Target, a DUF427 domain-containing protein from Alphaproteobacteria: MQGGKQPGPDHPITLEPTNSKVIVRIGSTIVAESSDALLLRETSHQPVFYIPRSDVMMDCLKRSATRTHCPYKGDASYFSVDGGTKDIAWSYVDPFDHMNAIKAYLAFYPDRVDAIETVPM

Starting nanobody, numbered sequentially along the chain: QVQLVESGGGVVQAGGSLRLSCAASGSNVSILRMAWYRQAPGNVRRLVAAIRTGGGEINYEDSVRGRFTISRDNAENTVSLQMNSLKPEDTAIYYCNVSTYDRSKLSFYASWGQGTQVTVSS

Structure prediction before any mutation:
């Protein structure tokens, strides 16, 4: 999608390969497991793992009506645990062009899951 | 990841008060959020109240708003839940939940307390 604010020195955003396996867990269930996650760092925020949708157990998730807008990334859609915790993950299905690397990837709220772990490959 | 020590549960008459406390201990991790959940028999565990360390955002379940107050002691990493005007439907096991970030492992963890029973008699 065209438009959006460009990251810069006043609002830095970087994306890098994780070079690790990233595992997201709710209880005893692994809901995502990926060696292809991207690590997003933004200003002074905690790091965020963006996980390819193919590495997420999408059958465990239900699409939410929640929508938000980020001036730098675009419009986010949200996912809840089917029959469980609301809005545990978000995704930019049509991000601004400068954020295309995370298109359709899922990111998880660390305080709404039981773990987001990195494991050496 | 962190060790949690819960206290303050018990049996109380309807209309009474209880104060729950949860102390989090552990080195070299950042606490992101401290919360109380509860689980009544036959039900799923549900959020009661949460407080985030950055910016101090507080969230309450609708049925407890105005009756329960969550607070945090910055010096001791202790979260408290003051429960006033208790009702029989507040009867549940209450769990402390703490979300942390371990920068050395680049990993995020949730820790859960053992749970403390709150019983409200009518």
């Amino acid at each position: 999608m065209q438009g959006g604010k460009q990251p810069g020195p006043d609002h830095p955003i970087t994306l890098e390969p994780t070079n690790s396996k990233v595992i997201v867990r709710i209880g005893s269930t692994i809901v995502a497991e990926s060696s292809d996650a991207l690590l997003l760092r933004e200003t002074s925020h905690q790091p965020v793992f963006y996980i390819p949708r193919s590495d997420v157990m999408m059958d465990c998730l239900k699409r939410s009506a929640t929508r938000t807008h980020c001036p730098y990334k675009g419009d986010a859609s949200y996912f809840s645990v089917d029959g469980g915790t609301k809005d545990i993950a978000w995704s930019y299905v049509d991000p601004f062009d400068h954020m295309n690397a995370i298109k359709a990837y899922l990111a998880f709220y660390p305080d709404r899951v039981d773990a987001i772990e990195t494991v050496p490959m | 990841q962190v060790q949690l020590v819960e206290s303050g549960g018990g049996v109380v008459q309807a209309g009474g008060s209880l104060r729950l406390s949860c102390a989090a201990s552990g080195s070299n991790v950042s606490i992101l959020r401290m919360a109380w959940y509860r689980q009544a028999p036959g039900n799923v565990r549900r959020l009661v109240a949460a407080i985030r360390t950055g910016g101090g955002e507080i969230n309450y379940e609708d049925s407890v708003r105005g009756r329960f107050t969550i607070s945090r002691d910055n010096a001791e990493n202790t979260v408290s839940l003051q429960m006033n005007s208790l009702k029989p439907e507040d009867t549940a096991i209450y769990y402390c939940n703490v979300s942390t970030y371990d920068r050395s492992k680049l990993s995020f963890y949730a820790s859960w307390g053992q749970g403390t029973q709150v019983t409200v008699s009518s």

All structures and binding effects here are computed and should not be taken as laboratory findings.

## Design 1

The starting nanobody is the first incumbent, or best design so far. In its CDR3 loop, Tyr101 rests against target Gln46 and Pro47, and Tyr109 hydrogen-bonds to target Glu117. How is binding affected by histidine in place of Tyr101 and phenylalanine in place of Tyr109?

Prediction: Very negatively. No reliable binding mode emerges. A smaller, more polar ring at 101 may cover Pro47 poorly, though neither change is tested alone.

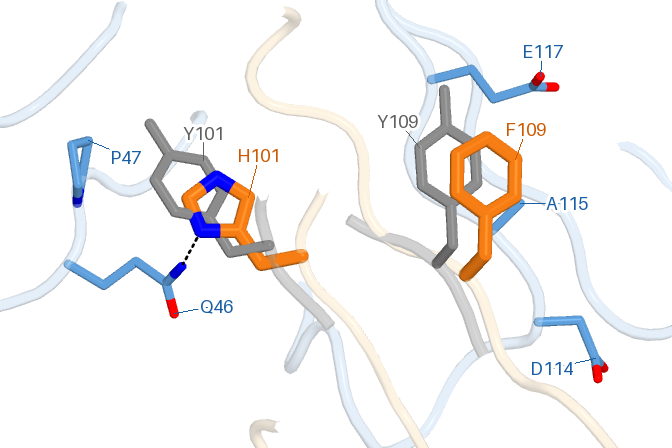
Changes to His101 and Phe109 near target Gln46, Pro47 and Glu117, with old side chains gray, new ones orange and target residues blue. Here and below, any dashes link polar atoms that lie close in one sampled model; a bond that most other predictions lack is treated as absent in the text.

## Design 2

Binder Arg33 (CDR1) and Arg52 (CDR2) form salt bridges with target Asp111, which Ser99 (CDR3) also touches. How does affinity respond to serine in place of Arg33, tyrosine in place of Arg52 and leucine in place of Ser99?

Prediction: It probably falls sharply. The complex becomes uncertain, plausibly because Asp111 loses its positively charged partners.

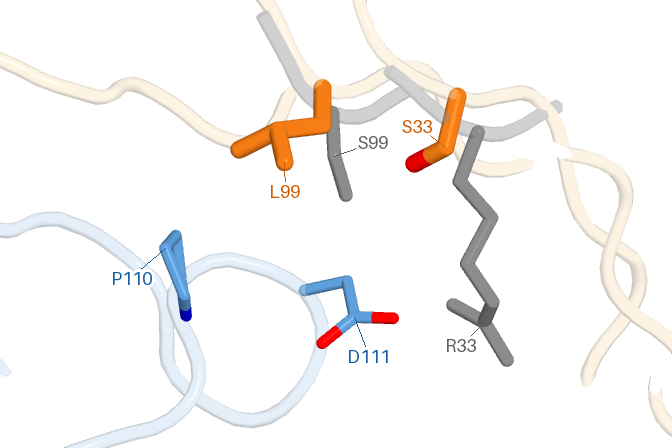
Changes to Leu99 and Ser33 beside target Pro110 and Asp111.

## Design 3

Binder Arg52 pairs with target Asp111 but sits near the like-charged target Arg112. In CDR3, Lys105 bonds through its backbone to target Thr118, and Phe108 lies against target Gln46, Pro47, Pro110 and Ile116. Would tryptophan in place of Arg52, arginine in place of Lys105 and tyrosine in place of Phe108 be a gain or a loss?

Prediction: A gain, making this the incumbent. Trp52 hydrogen-bonds to Asp111, Arg105 keeps the backbone bond, and Tyr108 adds a hydrogen bond to Pro47's backbone. The new hydroxyl and relief of charge repulsion may both help.

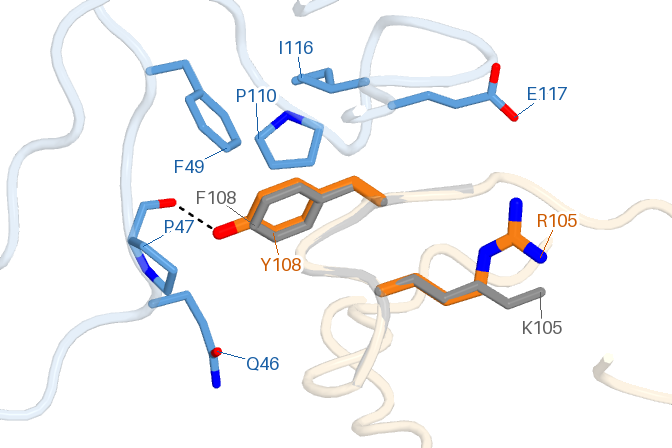
Changes to Tyr108 and Arg105, with target Pro47, Pro110 and Ile116.

## Design 4

Binder Ser99 touches target Asp111, Asp102 has no lasting contact, and Ala110 pairs backbones with target Asp114. Is binding stronger with leucine in place of Ser99, asparagine in place of Asp102 and asparagine in place of Ala110?

Prediction: Yes, stronger, and this becomes the incumbent. Leu99 also reaches target Pro110, Asn110 adds hydrogen bonds to the backbone of target Pro110 and Val113, and Asn102 stays uninvolved. These additions apparently outweigh hydrogen bonds lost at binder Arg33, Trp52 and Leu106.

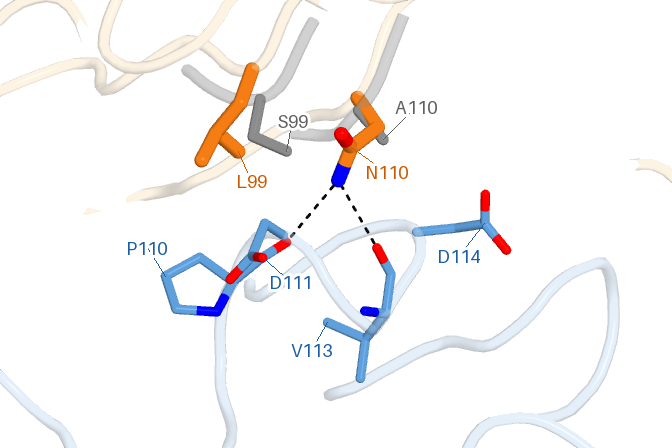
Changes to Asn110 and Leu99 beside target Pro110, Asp111, Val113 and Asp114.

## Design 5

Binder Arg33 pairs with target Asp111, Leu106 leans on target Phe49, and Tyr108 bonds to target Pro47. With glutamine in place of Arg33, tyrosine in place of Leu106 and phenylalanine in place of Tyr108, is the incumbent's binding retained, exceeded or missed?

Prediction: Missed by far. Tyr106 gains contacts with target Leu39, Arg41 and Pro47, but Gln33 only grazes Asp111 and Phe108 cannot make the hydroxyl's bond. Those losses probably dominate.

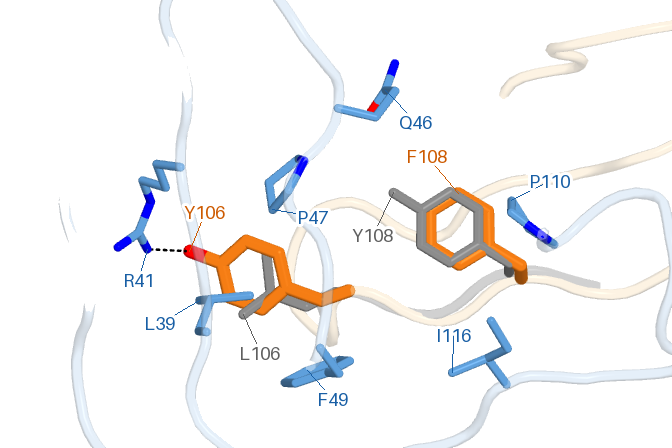
Changes to Phe108 and Tyr106 near target Arg41, Pro47 and Phe49.

## Design 6

Binder Tyr101 covers target Gln46 and Pro47, Leu106 meets target Phe49, and Asn110 bonds to the target backbone. What is the effect of phenylalanine in place of Tyr101, glycine in place of Leu106 and serine in place of Asn110?

Prediction: Strongly negative. Phe101 keeps only Pro47, Gly106 scarcely reaches Phe49, and Ser110 loses the bonds to target Pro110 and Val113. The shortened side chains are the likely cause.

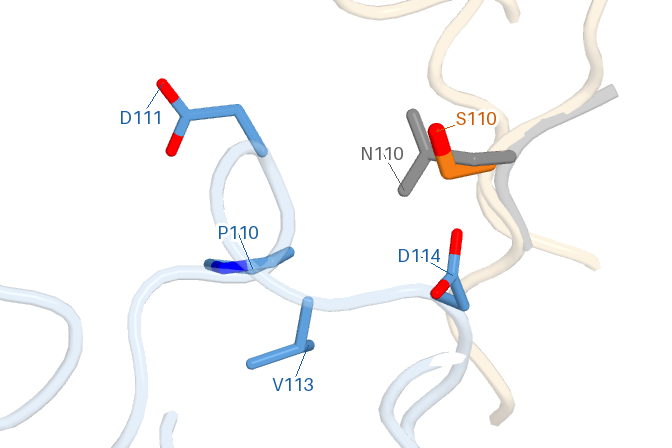
The change to Ser110 beside target Pro110, Val113 and Asp114.

## Design 7

Binder Tyr101 contacts target Gln46 and Pro47, while Tyr109 lies on target Ala115 and Glu117. How do phenylalanine in place of Tyr101 and asparagine in place of Tyr109 change affinity?

Prediction: They probably raise it, giving a new incumbent. Phe101 holds Pro47, Asn109 makes little contact, and binder Asn110 gains a bond to target Asp114's backbone while binder Ser107 loses one to target Thr118. These contacts do not clearly explain the gain, but Phe101 now looks an unlikely cause of Design 6's decline.

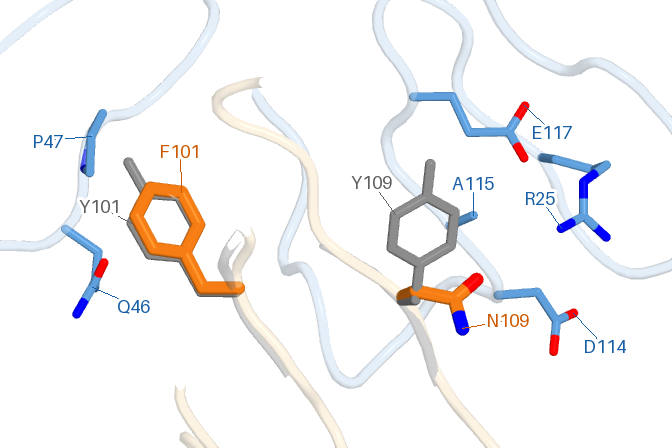
Changes to Asn109 and Phe101, with target Pro47, Ala115 and Glu117.

## Design 8

In CDR1, Leu32 touches target Gln46 and Arg33 pairs with target Asp111. Would isoleucine in place of Leu32 and threonine in place of Arg33 help or hurt binding?

Prediction: They would hurt greatly. Ile32 keeps Gln46, but short, neutral Thr33 hardly meets Asp111, suggesting that the salt bridge matters. Binder Trp52 and Leu106 also lose their packing.

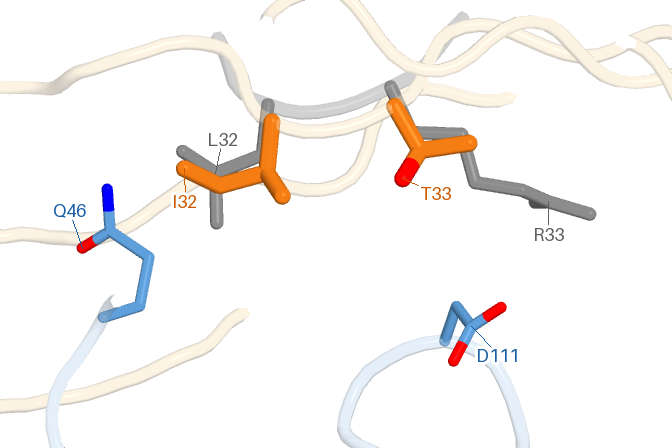
Changes to Ile32 and Thr33 beside target Gln46 and Asp111.

## Design 9

Binder Arg33, Phe101 and Leu106 engage target Asp111, Pro47 and Phe49, respectively. Do glycine in place of Arg33, serine in place of Phe101 and isoleucine in place of Leu106 make a stronger binder?

Prediction: No, a much weaker one, with no dependable placement. Losing the charge and the ring together probably removes too much support.

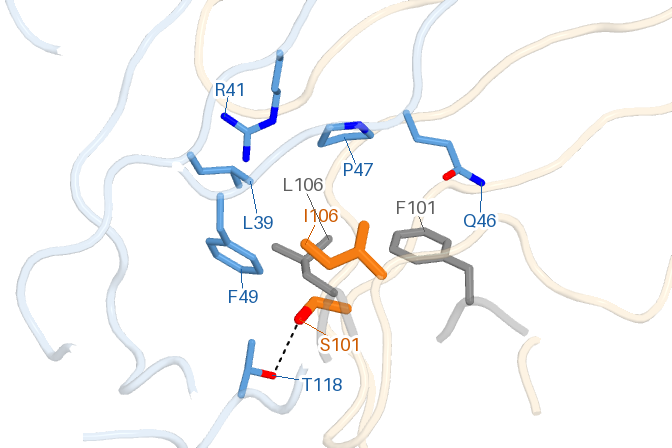
Changes to Ile106 and Ser101 near target Pro47 and Phe49.

## Design 10

Binder Phe101 rests on target Pro47, and Tyr108 on target Gln46, Pro110 and Ile116. With aspartate in place of Phe101 and glutamate in place of Tyr108, does binding match, exceed or fall short of the incumbent's?

Prediction: It falls far short, and the pose is uncertain. Carboxylates are costly to bury and probably suit this largely nonpolar surface poorly.

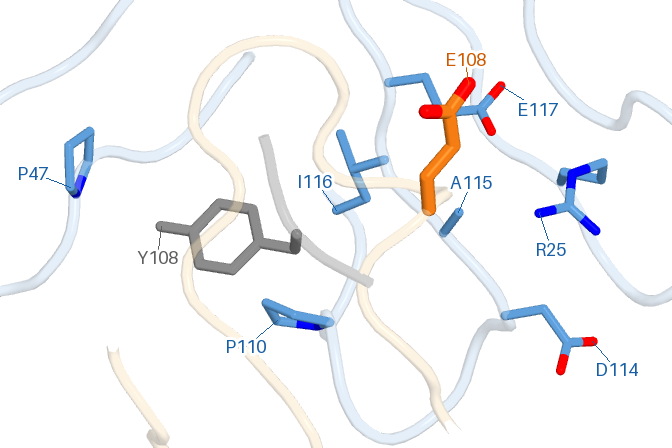
The change to Glu108, overlaid on the incumbent's pose, near target Pro47, Pro110 and Ile116.

## Design 11

Binder Leu99 covers target Pro110 and Asp111, Arg105 bonds to target Thr118, and Asn110 to the target backbone. What is the effect of asparagine in place of Leu99, threonine in place of Arg105 and serine in place of Asn110?

Prediction: Strongly negative. Thr105 keeps its backbone bond, but Asn99 loses Pro110 and Ser110 lacks the amide's hydrogen bonds. This likely undoes what Design 4 added, despite new bonds from binder Ser107 to Thr118.

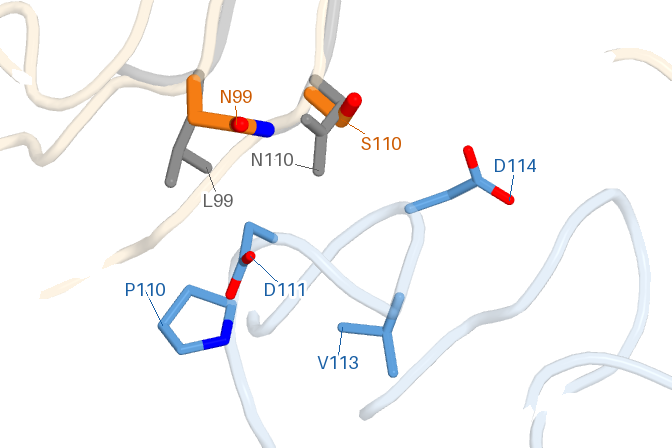
Changes to Ser110 and Asn99 beside target Pro110, Val113 and Asp114.

## Design 12

Binder Phe101 sits on target Pro47, while Ser107 only brushes target Ile116 through Thr118. How do tryptophan in place of Phe101 and arginine in place of Ser107 change affinity?

Prediction: They probably lower it. Trp101 reaches target Phe49 and Arg107 forms a salt bridge with target Glu117. However, binder Leu106 leaves Phe49 and binder Tyr108 leaves target Gln46, so the added bulk may disturb the loop's fit.

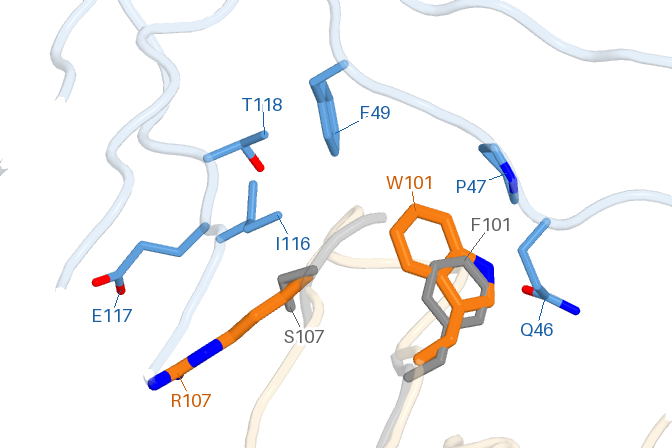
Changes to Trp101 and Arg107, with target Pro47, Phe49 and Glu117.

## Design 13

Binder Arg105 bonds to target Thr118, Leu106 meets target Phe49, and Asn109 skims target Asp114 and Ala115. Would alanine in place of Arg105, glutamine in place of Leu106 and tryptophan in place of Asn109 be a gain or a loss?

Prediction: A large loss. Ala105 keeps the backbone bond and Trp109 lies on target Ala115 and Glu117, but polar Gln106 makes only glancing contact. Lost hydrophobic packing may be responsible, along with a bond lost between binder Asn110 and Asp114.

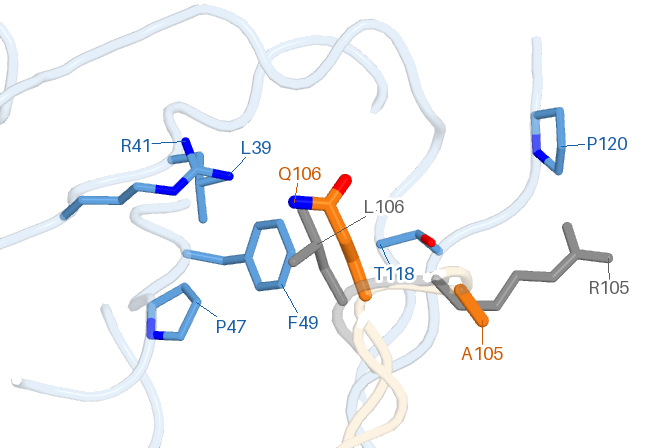
Changes to Gln106 and Ala105 near target Phe49 and Thr118.

## Design 14

Binder Leu99 touches target Pro110 and Asp111, Phe101 touches target Pro47, and Ser107 skirts the target's Ile116–Thr118 strand. Is binding stronger with glycine in place of Leu99, tryptophan in place of Phe101 and proline in place of Ser107?

Prediction: No, far weaker, with no trustworthy pose. Glycine removes packing, and proline may distort the backbone running along that strand.

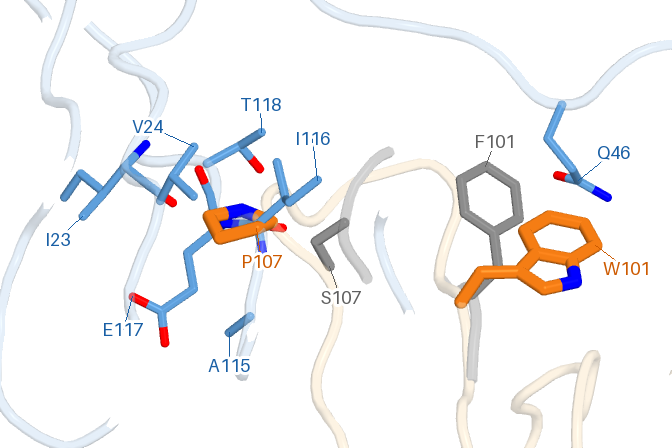
Changes to Trp101 and Pro107, overlaid on the incumbent's pose, with target Gln46, Ile116 and Thr118.

## Design 15

Binder Trp52 rests on target Asp111, and Arg105 bonds to target Thr118. With proline in place of Trp52 and phenylalanine in place of Arg105, does binding match, exceed or fall short of the incumbent's?

Prediction: It falls short. Phe105 preserves the backbone bond, whereas Pro52 makes no lasting contact. Reduced cover over Asp111 is a plausible cause.

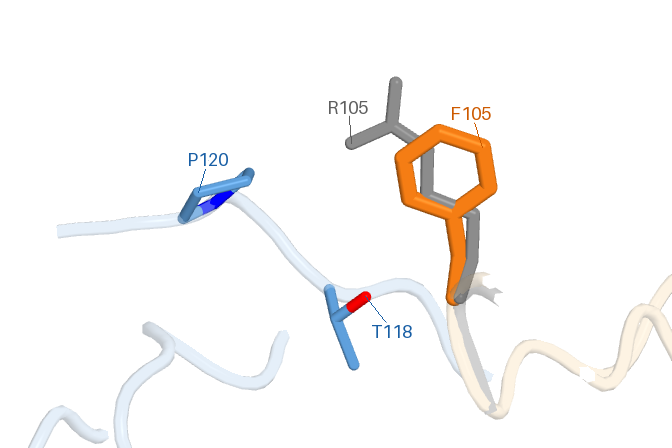
The change to Phe105 beside target Thr118 and Pro120.

## Design 16

Binder Arg33, Arg105 and Leu106 engage target Asp111, Thr118 and Phe49, respectively. What is the effect of threonine in place of Arg33, isoleucine in place of Arg105 and asparagine in place of Leu106?

Prediction: Strongly negative. No convincing complex forms, probably because both the salt bridge and Phe49's nonpolar partner are gone.

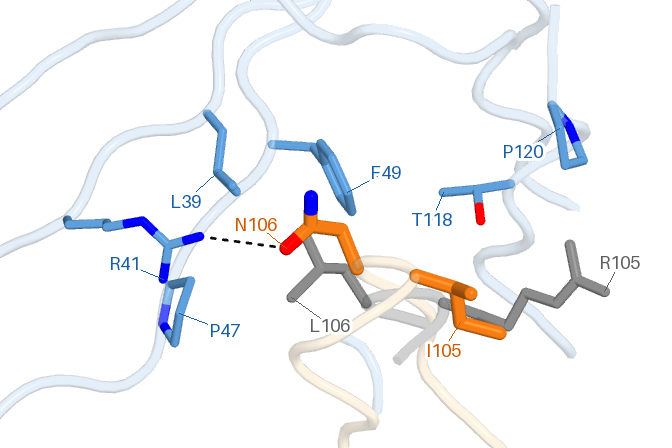
Changes to Asn106 and Ile105 near target Phe49 and Thr118.

## Design 17

Binder Leu99 covers target Pro110 and Asp111, and Tyr108 bonds to target Pro47. How do proline in place of Leu99 and phenylalanine in place of Tyr108 change affinity?

Prediction: They probably lower it sharply, leaving the binding mode unresolved. Proline may distort the base of CDR3, while phenylalanine lacks the bonding hydroxyl.

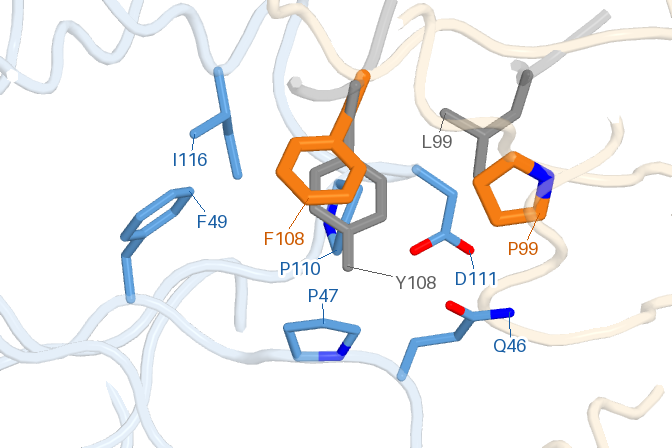
Changes to Phe108 and Pro99 near target Pro47, Pro110 and Asp111.

## What the predictions favor

The best overall is Design 7, which also carries the changes from Designs 3 and 4 and is predicted to bind far better than the starting nanobody: QVQLVESGGGVVQAGGSLRLSCAASGSNVSILRMAWYRQAPGNVRRLVAAIWTGGGEINYEDSVRGRFTISRDNAENTVSLQMNSLKPEDTAIYYCNVLTFNRSRLSYNNSWGQGTQVTVSS

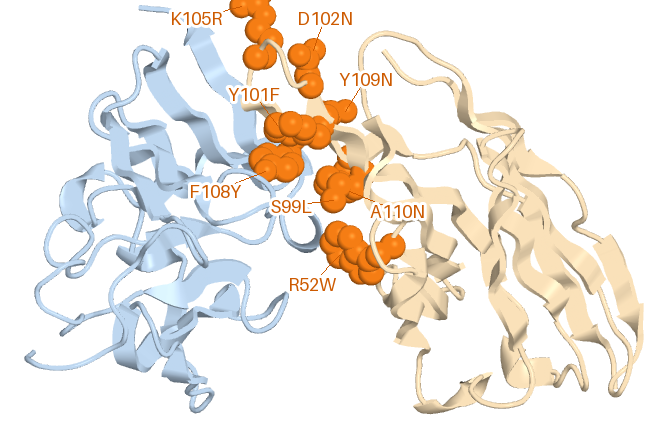
The final complex, with the target pale blue, the binder pale orange and side chains that differ from the start as orange spheres.

Because changes came in groups, individual preferences are inferences. Around target Asp111, the predictions favor arginine at binder position 33, with tryptophan at 52 and leucine at 99 supplying cover. The patch formed by target Pro47, Phe49, Pro110 and Ile116 suits phenylalanine at binder 101, leucine at 106 and a hydrogen-bonding tyrosine at 108.

Along the target's Asp114–Thr118 strand, they favor backbone bonds from binder 105, 108 and 110, with asparagine at 110 adding side-chain bonds. Binder 109 needs no large ring.

They disfavor replacing Arg33, putting small or strongly polar residues against the nonpolar patch, shortening Asn110, and introducing proline at binder 52, 99 or 107. Extra contacts from bulkier side chains are not enough when established ones are lost.